A phenylalanine flanked by two arginines, each a helical turn away, marked the site addressed on deoxyhypusine hydroxylase from Amniota, placing an aromatic surface beside positive charge.

The target sequence, possibly a single domain of the enzyme, was: MVTEKEVEQIGRILVDPSRPLKARFRALFTLRNLGGAAAVAWISQGFGDDSALLKHELAYCLGQMQDERAIPVLVEVLKDPKQEPMVAETCQLAVKRLEWVRENREAPPAAGPYCSVDPAPPAEEADVGKLRQALLDESQPLFDRYRAMFALRNIGEKPLSWPSQTASEAAAPSSATRWLTSWVKCSMRPVSRS

The starting design was an 83-residue helical minibinder: MEEEYFEELFEIGEVIEVIKDIINNPKLSYDDLFILFRLVVFLLDGVMALEEDEDEDEEIEELERELDELLIIFEKRIEKKRQ

Modelled complex:
Amino acid sequence: MVTEKEVEQIGRILVDPSRPLKARFRALFTLRNLGGAAAVAWISQGFGDDSALLKHELAYCLGQMQDERAIPVLVEVLKDPKQEPMVAETCQLAVKRLEWVRENREAPPAAGPYCSVDPAPPAEEADVGKLRQALLDESQPLFDRYRAMFALRNIGEKPLSWPSQTASEAAAPSSATRWLTSWVKCSMRPVSRS
Amino acid sequence: MEEEYFEELFEIGEVIEVIKDIINNPKLSYDDLFILFRLVVFLLDGVMALEEDEDEDEEIEELERELDELLIIFEKRIEKKRQ
Repeated sequence: MVTEKEVEQIGRILVDPSRPLKARFRALFTLRNLGGAAAVAWISQGFGDDSALLKHELAYCLGQMQDERAIPVLVEVLKDPKQEPMVAETCQLAVKRLEWVRENREAPPAAGPYCSVDPAPPAEEADVGKLRQALLDESQPLFDRYRAMFALRNIGEKPLSWPSQTASEAAAPSSATRWLTSWVKCSMRPVSRS
Repeated sequence: MEEEYFEELFEIGEVIEVIKDIINNPKLSYDDLFILFRLVVFLLDGVMALEEDEDEDEEIEELERELDELLIIFEKRIEKKRQ
């Protein structure tokens, strides 16, 4: 059993801006995996950092922990008008994920092999055409676009079944980078045994 | 299990090479760099998890070293774009 003092030692690494990002990220991932109120509190303290990159990953990890105790800090950061847009966007995603989990406790979304690491639970829509349209539609809420992406991955859409032109030739670079992220996650999916 | 382990390491290596090819593109926007940096962090998370399951694997250590180098490059690129 990990003690609160051990959690504190890890948390001190995370919030120390003099440490290399690699070490701070390792501390962050460790706290995320440990879970619990102390871990949530230490990760939450990291939002005082100057690094938008670190803060983005804090929000991402809090959403992964599926711990409702993170909602207050995520909402506070999201509503801060001075906050970096990418950080606020990720906080919005995390809040939606945590609210979704709270509202769907009896039907957990974790049926696929990647659900514990996904930023959003997979969408329930089964029509590949509709899912692809939702993913590529930049007018849709970001959370719903991510849900579509992870549903496509879980249906067993292999990277080869996604037109590479869709991702690499998309009009918006952010859509292309989101597609690349989905492709990587599909590439890391466990291969079926033959 | 060993087949899935090897395939995951191979795929991580392939993605790292793709990222290395992309990172020098001067047309990458701040948003592009930020999202690609997150991909590097995602891969690092996976490599660190593999490292915990396997005692001293030179291939895992090399992947982690390459990802750390990419972290440093992206951090510098993103900081310059913000200025």

All structures and binding effects here came from computation, not experiment. The binder's second helix lay across that phenylalanine, target Phe29, and its neighbour Phe25, while the third helix ran past target Leu21, Lys22 and Leu53. Acidic binder residues paired with the flanking arginines, Arg26 and Arg32. Each candidate was made from the reference, meaning the best design so far, and was compared with it. Mutations were carried forward only when the candidate did better.

The first candidate combined D45T and D68N, and predicted target binding was greatly diminished. Binder Asp45 had rested on target Phe29 and formed a salt bridge with Arg32, while binder Asp68 had lain against target Lys22. The mutant could not be placed reliably, so its contacts were unknown. Removing negative charge opposite a basic patch was a plausible cause.

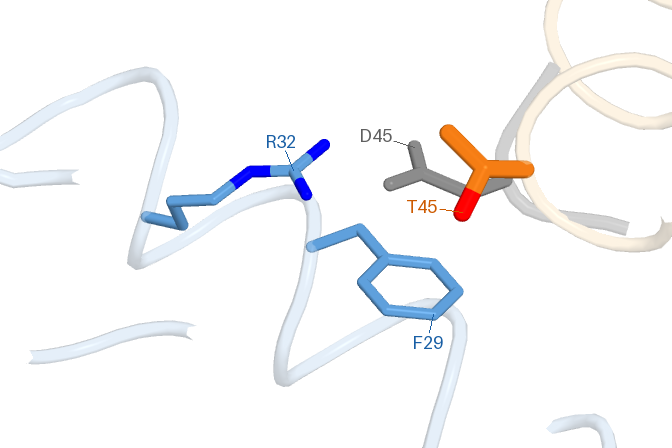
D45T is shown with target Phe29 and Arg32, the old side chain in gray, the new in orange and target residues in blue. Each close-up shows one of several predicted models, with close polar atoms joined by dashes; the discussion ignores those that don't recur across predictions.

After E7D and V41M, modelled binding remained comparable. Binder position 7, in the first helix, made no lasting contact in either form. In the second helix, Met41 kept valine's contacts with target Phe25 and Glu57 but left Phe29. The pose adjusted, perhaps in compensation: binder Leu44 met target Phe29, binder Tyr30 met target Met86, and binder Arg38 paired with target Glu57.

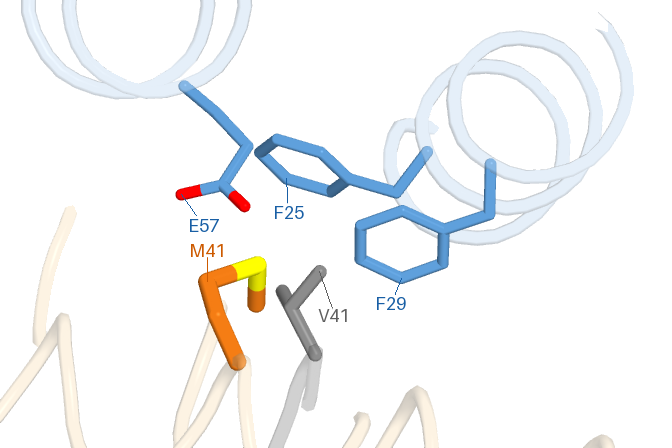
V41M is shown with target Phe25, Phe29 and Glu57.

Under L44I, interaction with the target was predicted to be strongly disfavoured. Both isomers only grazed target Phe29 from the second helix. Target Lys22 lost its contact with binder Met48 and gained a salt bridge to binder Asp68, which hardly explained so large an effect. Isoleucine branches close to the backbone and may have fitted this helix less well.

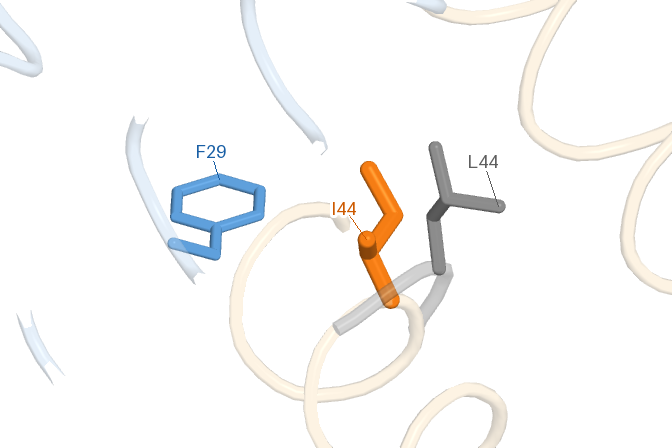
L44I is shown beside target Phe29.

The F34L candidate was expected to be about as able to bind as the reference. Binder Phe34, in the second helix, had touched target Ala52, Leu53, His56 and Met86, whereas the smaller leucine reached only Met86. Binder Ile35 gained target Thr181, but contacts with target Pro173 and Leu21 lapsed. The contacts did not reveal why these losses were tolerated.

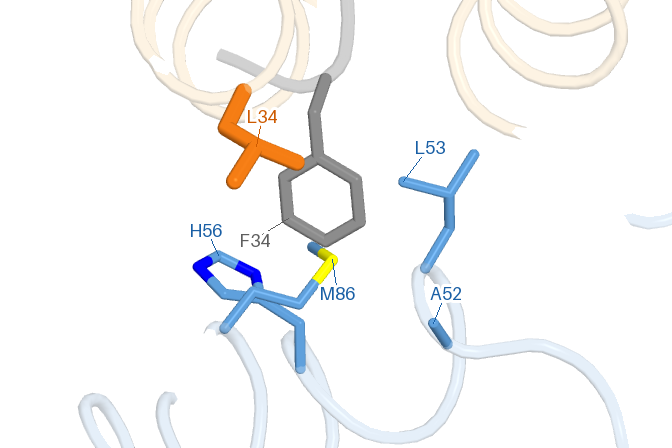
F34L is shown with target Ala52, Leu53, His56 and Met86.

With V18K and Y30L, computed binding was enhanced, and this candidate became the reference. Binder position 18, in the first helix, had no steady target contact before or after. Binder Tyr30, in the second, had brushed target Ala52, Glu84 and Met86, and leucine gave up even that. A salt bridge appeared between binder Arg38 and target Glu57, suggesting an indirect benefit that could not be assigned to either mutation.

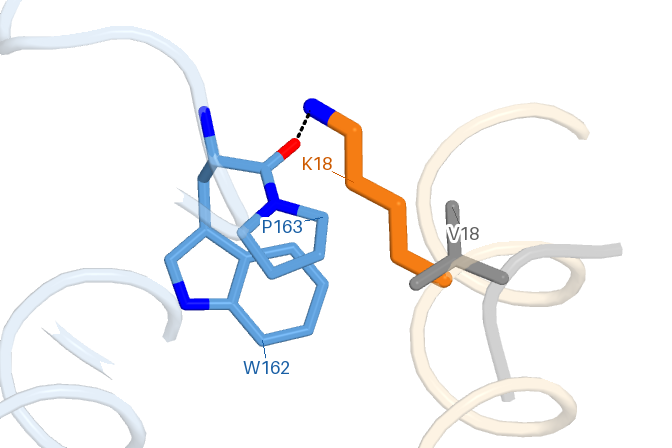
V18K is shown with target Trp162 and Pro163.

Predicted binding deteriorated after E11R and F34I. Binder Arg11 reached from the first helix to hydrogen-bond with the backbone of target Ser187, where glutamate had found no partner. Binder Ile34, however, held only target His56 and Met86, releasing Ala52 and Leu53. Target Glu57 also lost its packing with binder Phe37 and its salt bridge to binder Arg38. These central losses probably outweighed the peripheral gain.

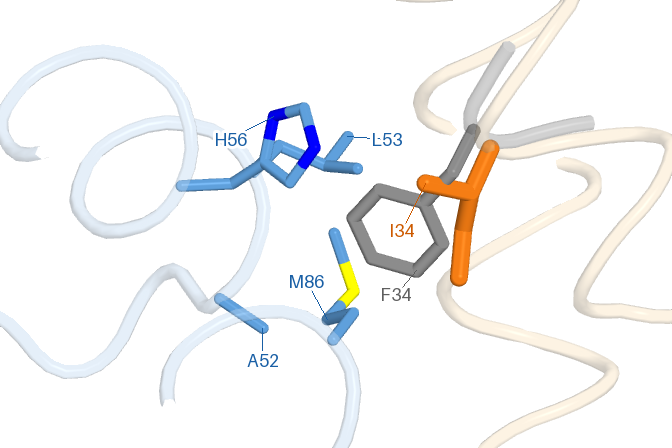
F34I is shown with target Ala52, Leu53, His56 and Met86.

Under I22M and D45Q, the modelled interaction was heavily disfavoured. Binder Met22, in the first helix, made a new contact with target Thr177. Binder Gln45 stayed on target Phe29 but offered Arg32 a neutral hydrogen bond in place of a salt bridge. The binder shifted, and its Glu64 stopped packing against target Lys22. The lost charge may have mattered, although neither mutation was tested alone.

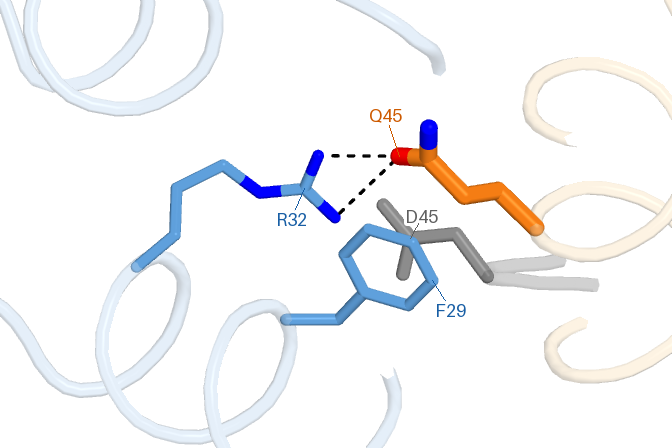
D45Q is shown with target Phe29 and Arg32.

Y5I and D31K were predicted to leave the binder better able to bind, and both entered the reference. Binder position 5, in the first helix, remained out of contact. Early in the second helix, Asp31 had only skimmed target Met86, whereas the longer Lys31 lay against target Phe143. In the shifted pose, binder Ile35 gained target Tyr146 and binder Phe42 gained target Leu180. The added packing may have helped, as may removing an acid next to binder Asp32, but the two mutations' shares were unknown.

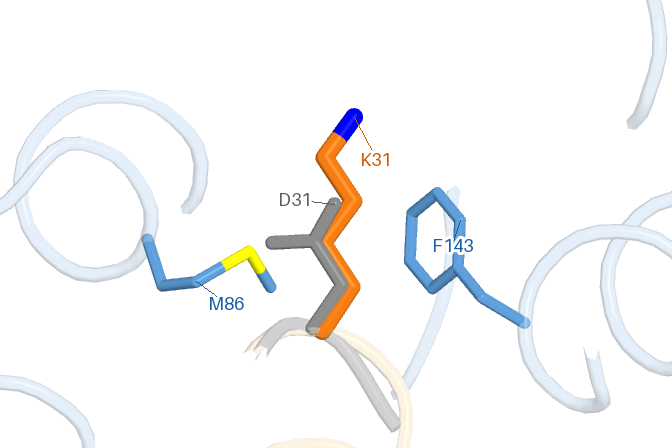
D31K is shown with target Met86 and Phe143, the old binder overlaid on the new pose.

With R38K and D45E, expected binding was sharply diminished. Binder Lys38 kept the salt bridge to target Glu57 and the contact with Tyr60, but exchanged His56 and Pro119 for Tyr146 and Met149. Binder Glu45 still met target Phe29 and paired with Arg32. The pose moved, bringing binder Asp32 into a salt bridge with target Arg145 but also near the like-charged Glu138. Both mutations conserved charge, so side-chain length and shape appeared to matter too.

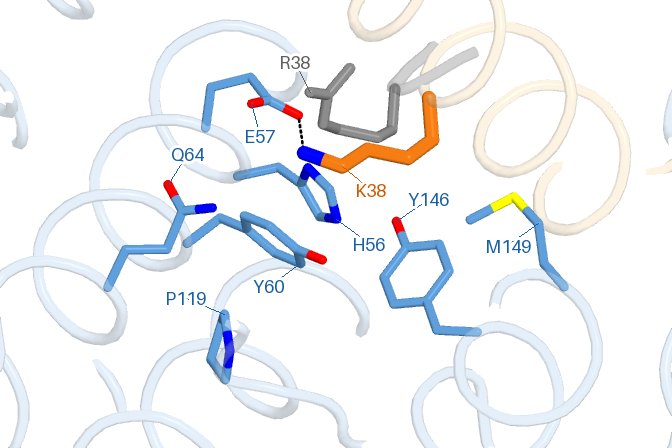
R38K is shown with target His56, Glu57, Tyr60, Gln64, Pro119, Tyr146 and Met149.

After D68E and E75Y, both in the third helix, computed binding deteriorated markedly. Binder Tyr75 touched target Leu21 and Leu53, as glutamate had. Binder Glu68 added salt bridges to target Lys22 and Arg26, yet binder Met48 and Glu64 both lost their packing against that lysine. The longer acid may have disturbed an existing network, although a cost from the tyrosine could not be excluded.

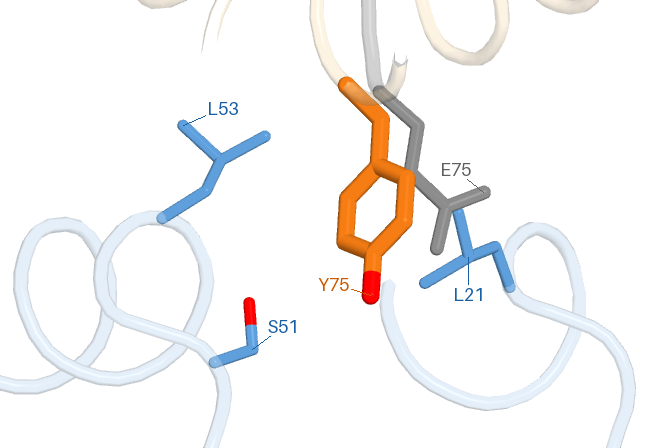
E75Y is shown with target Leu21, Ser51 and Leu53.

Under E14L and L43I, the predicted interaction was essentially unaffected, and the reference stood. Neither binder position, in the first and second helices respectively, held a steady target contact before or after, which may explain the tolerance. A shift in pose separated binder Ile35 from target Tyr146 at no evident cost.

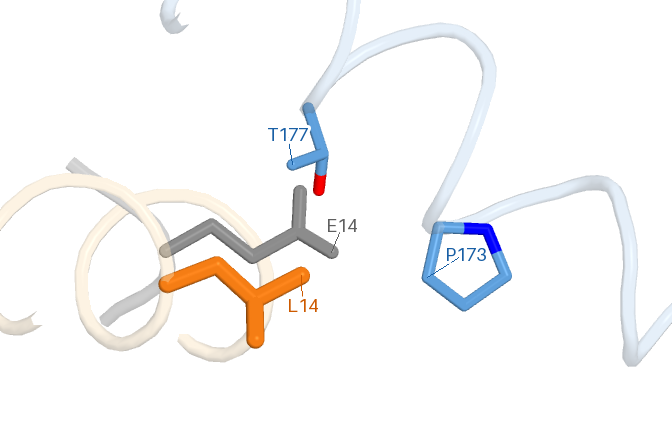
E14L is shown with target Pro173 and Thr177, the old binder overlaid on the new pose.

E14G and D68Q were expected to leave the binder far less able to bind. Binder position 14 remained free of the target, and binder Gln68 still lay against target Lys22. As the pose moved, binder Ile35 lost target Tyr146 and binder Leu71 lost target Phe25. Glycine could have loosened the first helix, and glutamine removed a charge beside a lysine; either might have contributed.

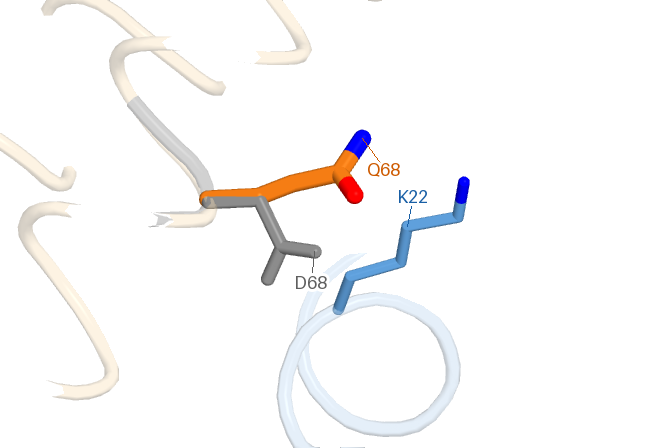
D68Q is shown with target Lys22, the old binder overlaid on the new pose.

With F34L and L36M, both in the second helix, modelled binding was greatly diminished. Binder Leu34 again retained only target Met86, and binder Met36 lost leucine's contact with target Leu142. The pose shifted, parting binder Ile35 from target Tyr146. F34L alone had been tolerated in the starting design, so the cost probably arose from L36M, the combination or the changed background.

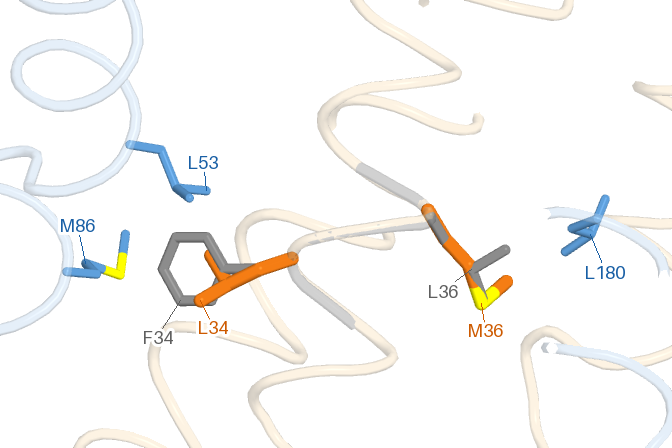
F34L and L36M are shown with target Leu53, Met86 and Leu180, the old binder overlaid on the new pose.

After I78E, predicted binding improved, and the candidate became the reference. Binder Ile78, late in the third helix, had simply touched target Leu53. Glutamate kept that contact, settled against target Ser51, and formed hydrogen bonds to that serine and the backbone of Ala52 and Leu53. These residues lie where a loop enters a helix, and the unpaired backbone amides at a helix start suit a carboxylate. Such capping was a likely source of the gain, though the binder also adopted a different pose.

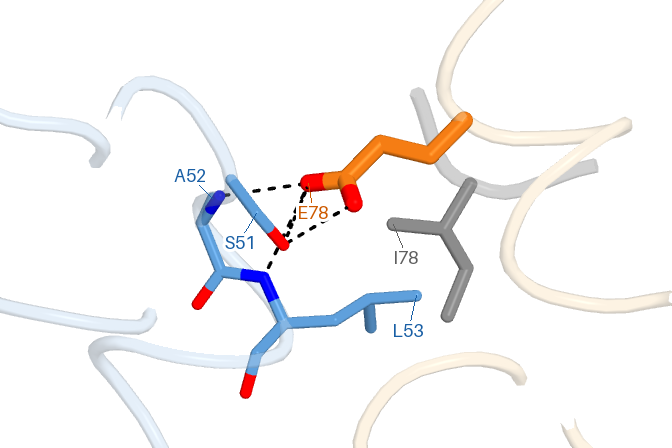
I78E is shown with target Ser51, Ala52 and Leu53, the old binder overlaid on the new pose.

Under I19M and F34I, the computed interaction was strongly disfavoured. In the binder's first helix, Met19 lost isoleucine's faint contact with target Leu180. Binder Ile34 kept target Leu53, His56 and Met86 but lost Ala52, and the binder sat differently on the target. Isoleucine had now twice covered less of this patch than phenylalanine, suggesting a poorer fit, although a second mutation accompanied it each time.

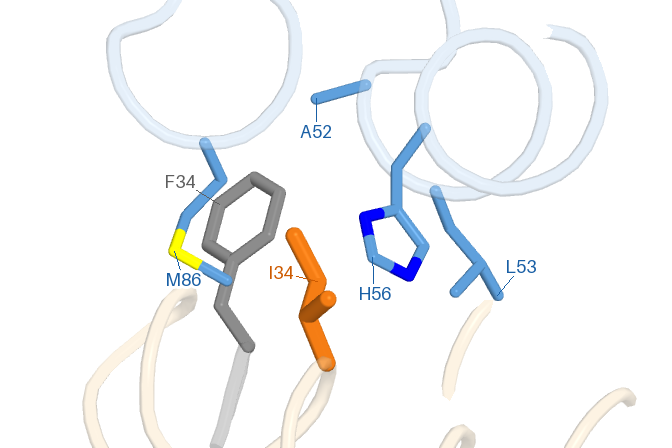
F34I is shown with target Ala52, Leu53, His56 and Met86, the old binder overlaid on the new pose.

V41A and E64Q were predicted to leave the binder much less able to bind. Binder Ala41 still touched target Phe25 and Glu57 but no longer reached Phe29. In the third helix, binder Gln64 gave up the salt bridges to target Lys22 and Arg26 and merely brushed the arginine. The pose shifted, and binder Met48 lost target Lys22. Weaker packing and lost charge pairing probably both contributed.

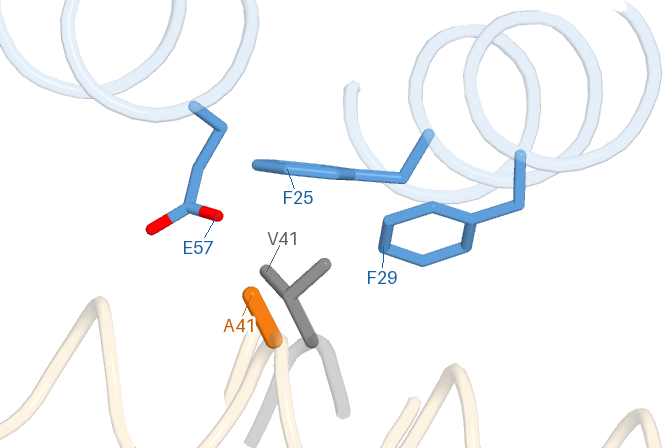
V41A is shown with target Phe25, Phe29 and Glu57.

With M48N and L71R, expected binding was severely diminished. Binder Met48 had spanned target Lys22, Arg26 and Phe29, whereas the short, polar asparagine held none of them. Binder Arg71 kept target Leu21 but exchanged Lys22 and Phe25 for Leu53. In the shifted pose, binder Leu67 reached target Phe25, but binder Phe42, Glu51 and Asp68 lost their respective links to target Val184, Arg26 and Lys22. Polar side chains seemed poor substitutes for nonpolar cover over the two target rings.

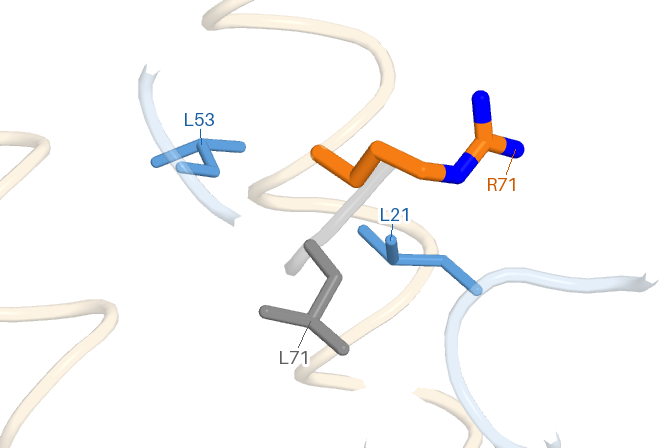
L71R is shown with target Leu21 and Leu53, the old binder overlaid on the new pose.

The best design overall carried Y5I, V18K, Y30L, D31K and I78E. It was predicted to bind far better than the starting design, and its interface was modelled with confidence. In its pose, binder Lys31 lay against target Met86 rather than Phe143.

Its sequence was: MEEEIFEELFEIGEVIEKIKDIINNPKLSLKDLFILFRLVVFLLDGVMALEEDEDEDEEIEELERELDELLIIFEKREEKKRQ

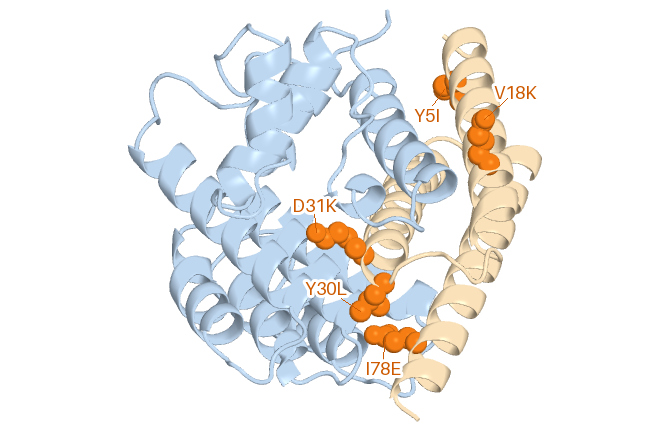
The whole final complex is shown with the target in pale blue, the binder in pale orange and side chains differing from the start as orange spheres.

Taken together, the predictions favoured a binder with a nonpolar centre and an acidic rim. Binder Phe37, Val41, Leu44, Met48 and Leu71 covered the target's Phe25 and Phe29 patch, while binder Asp45, Glu51, Glu64 and Asp68 faced the basic edge formed by target Lys22, Arg26 and Arg32. An aromatic ring at binder position 34 reached most fully from target Ala52 to Met86, and binder Arg38 paired with target Glu57 while resting on His56 and Tyr60. Nonpolar binder residues at 15, 39 and 42 covered the region around target Val184. The only gain traced to a single mutation came from a glutamate at binder position 78, facing the helix start after target Ser51.

The predictions argued against neutralising or lengthening the binder's aspartates at 45 and 68, neutralising Glu64, replacing Arg38 with lysine, placing isoleucine at 34, and making the nonpolar centre smaller or more polar. Those cautions rested on paired mutations, whereas isoleucine at 44 was costly by itself. Conserved charge or extra salt bridges did not ensure better predicted binding, and the favoured designs added contacts while keeping the central packing in place.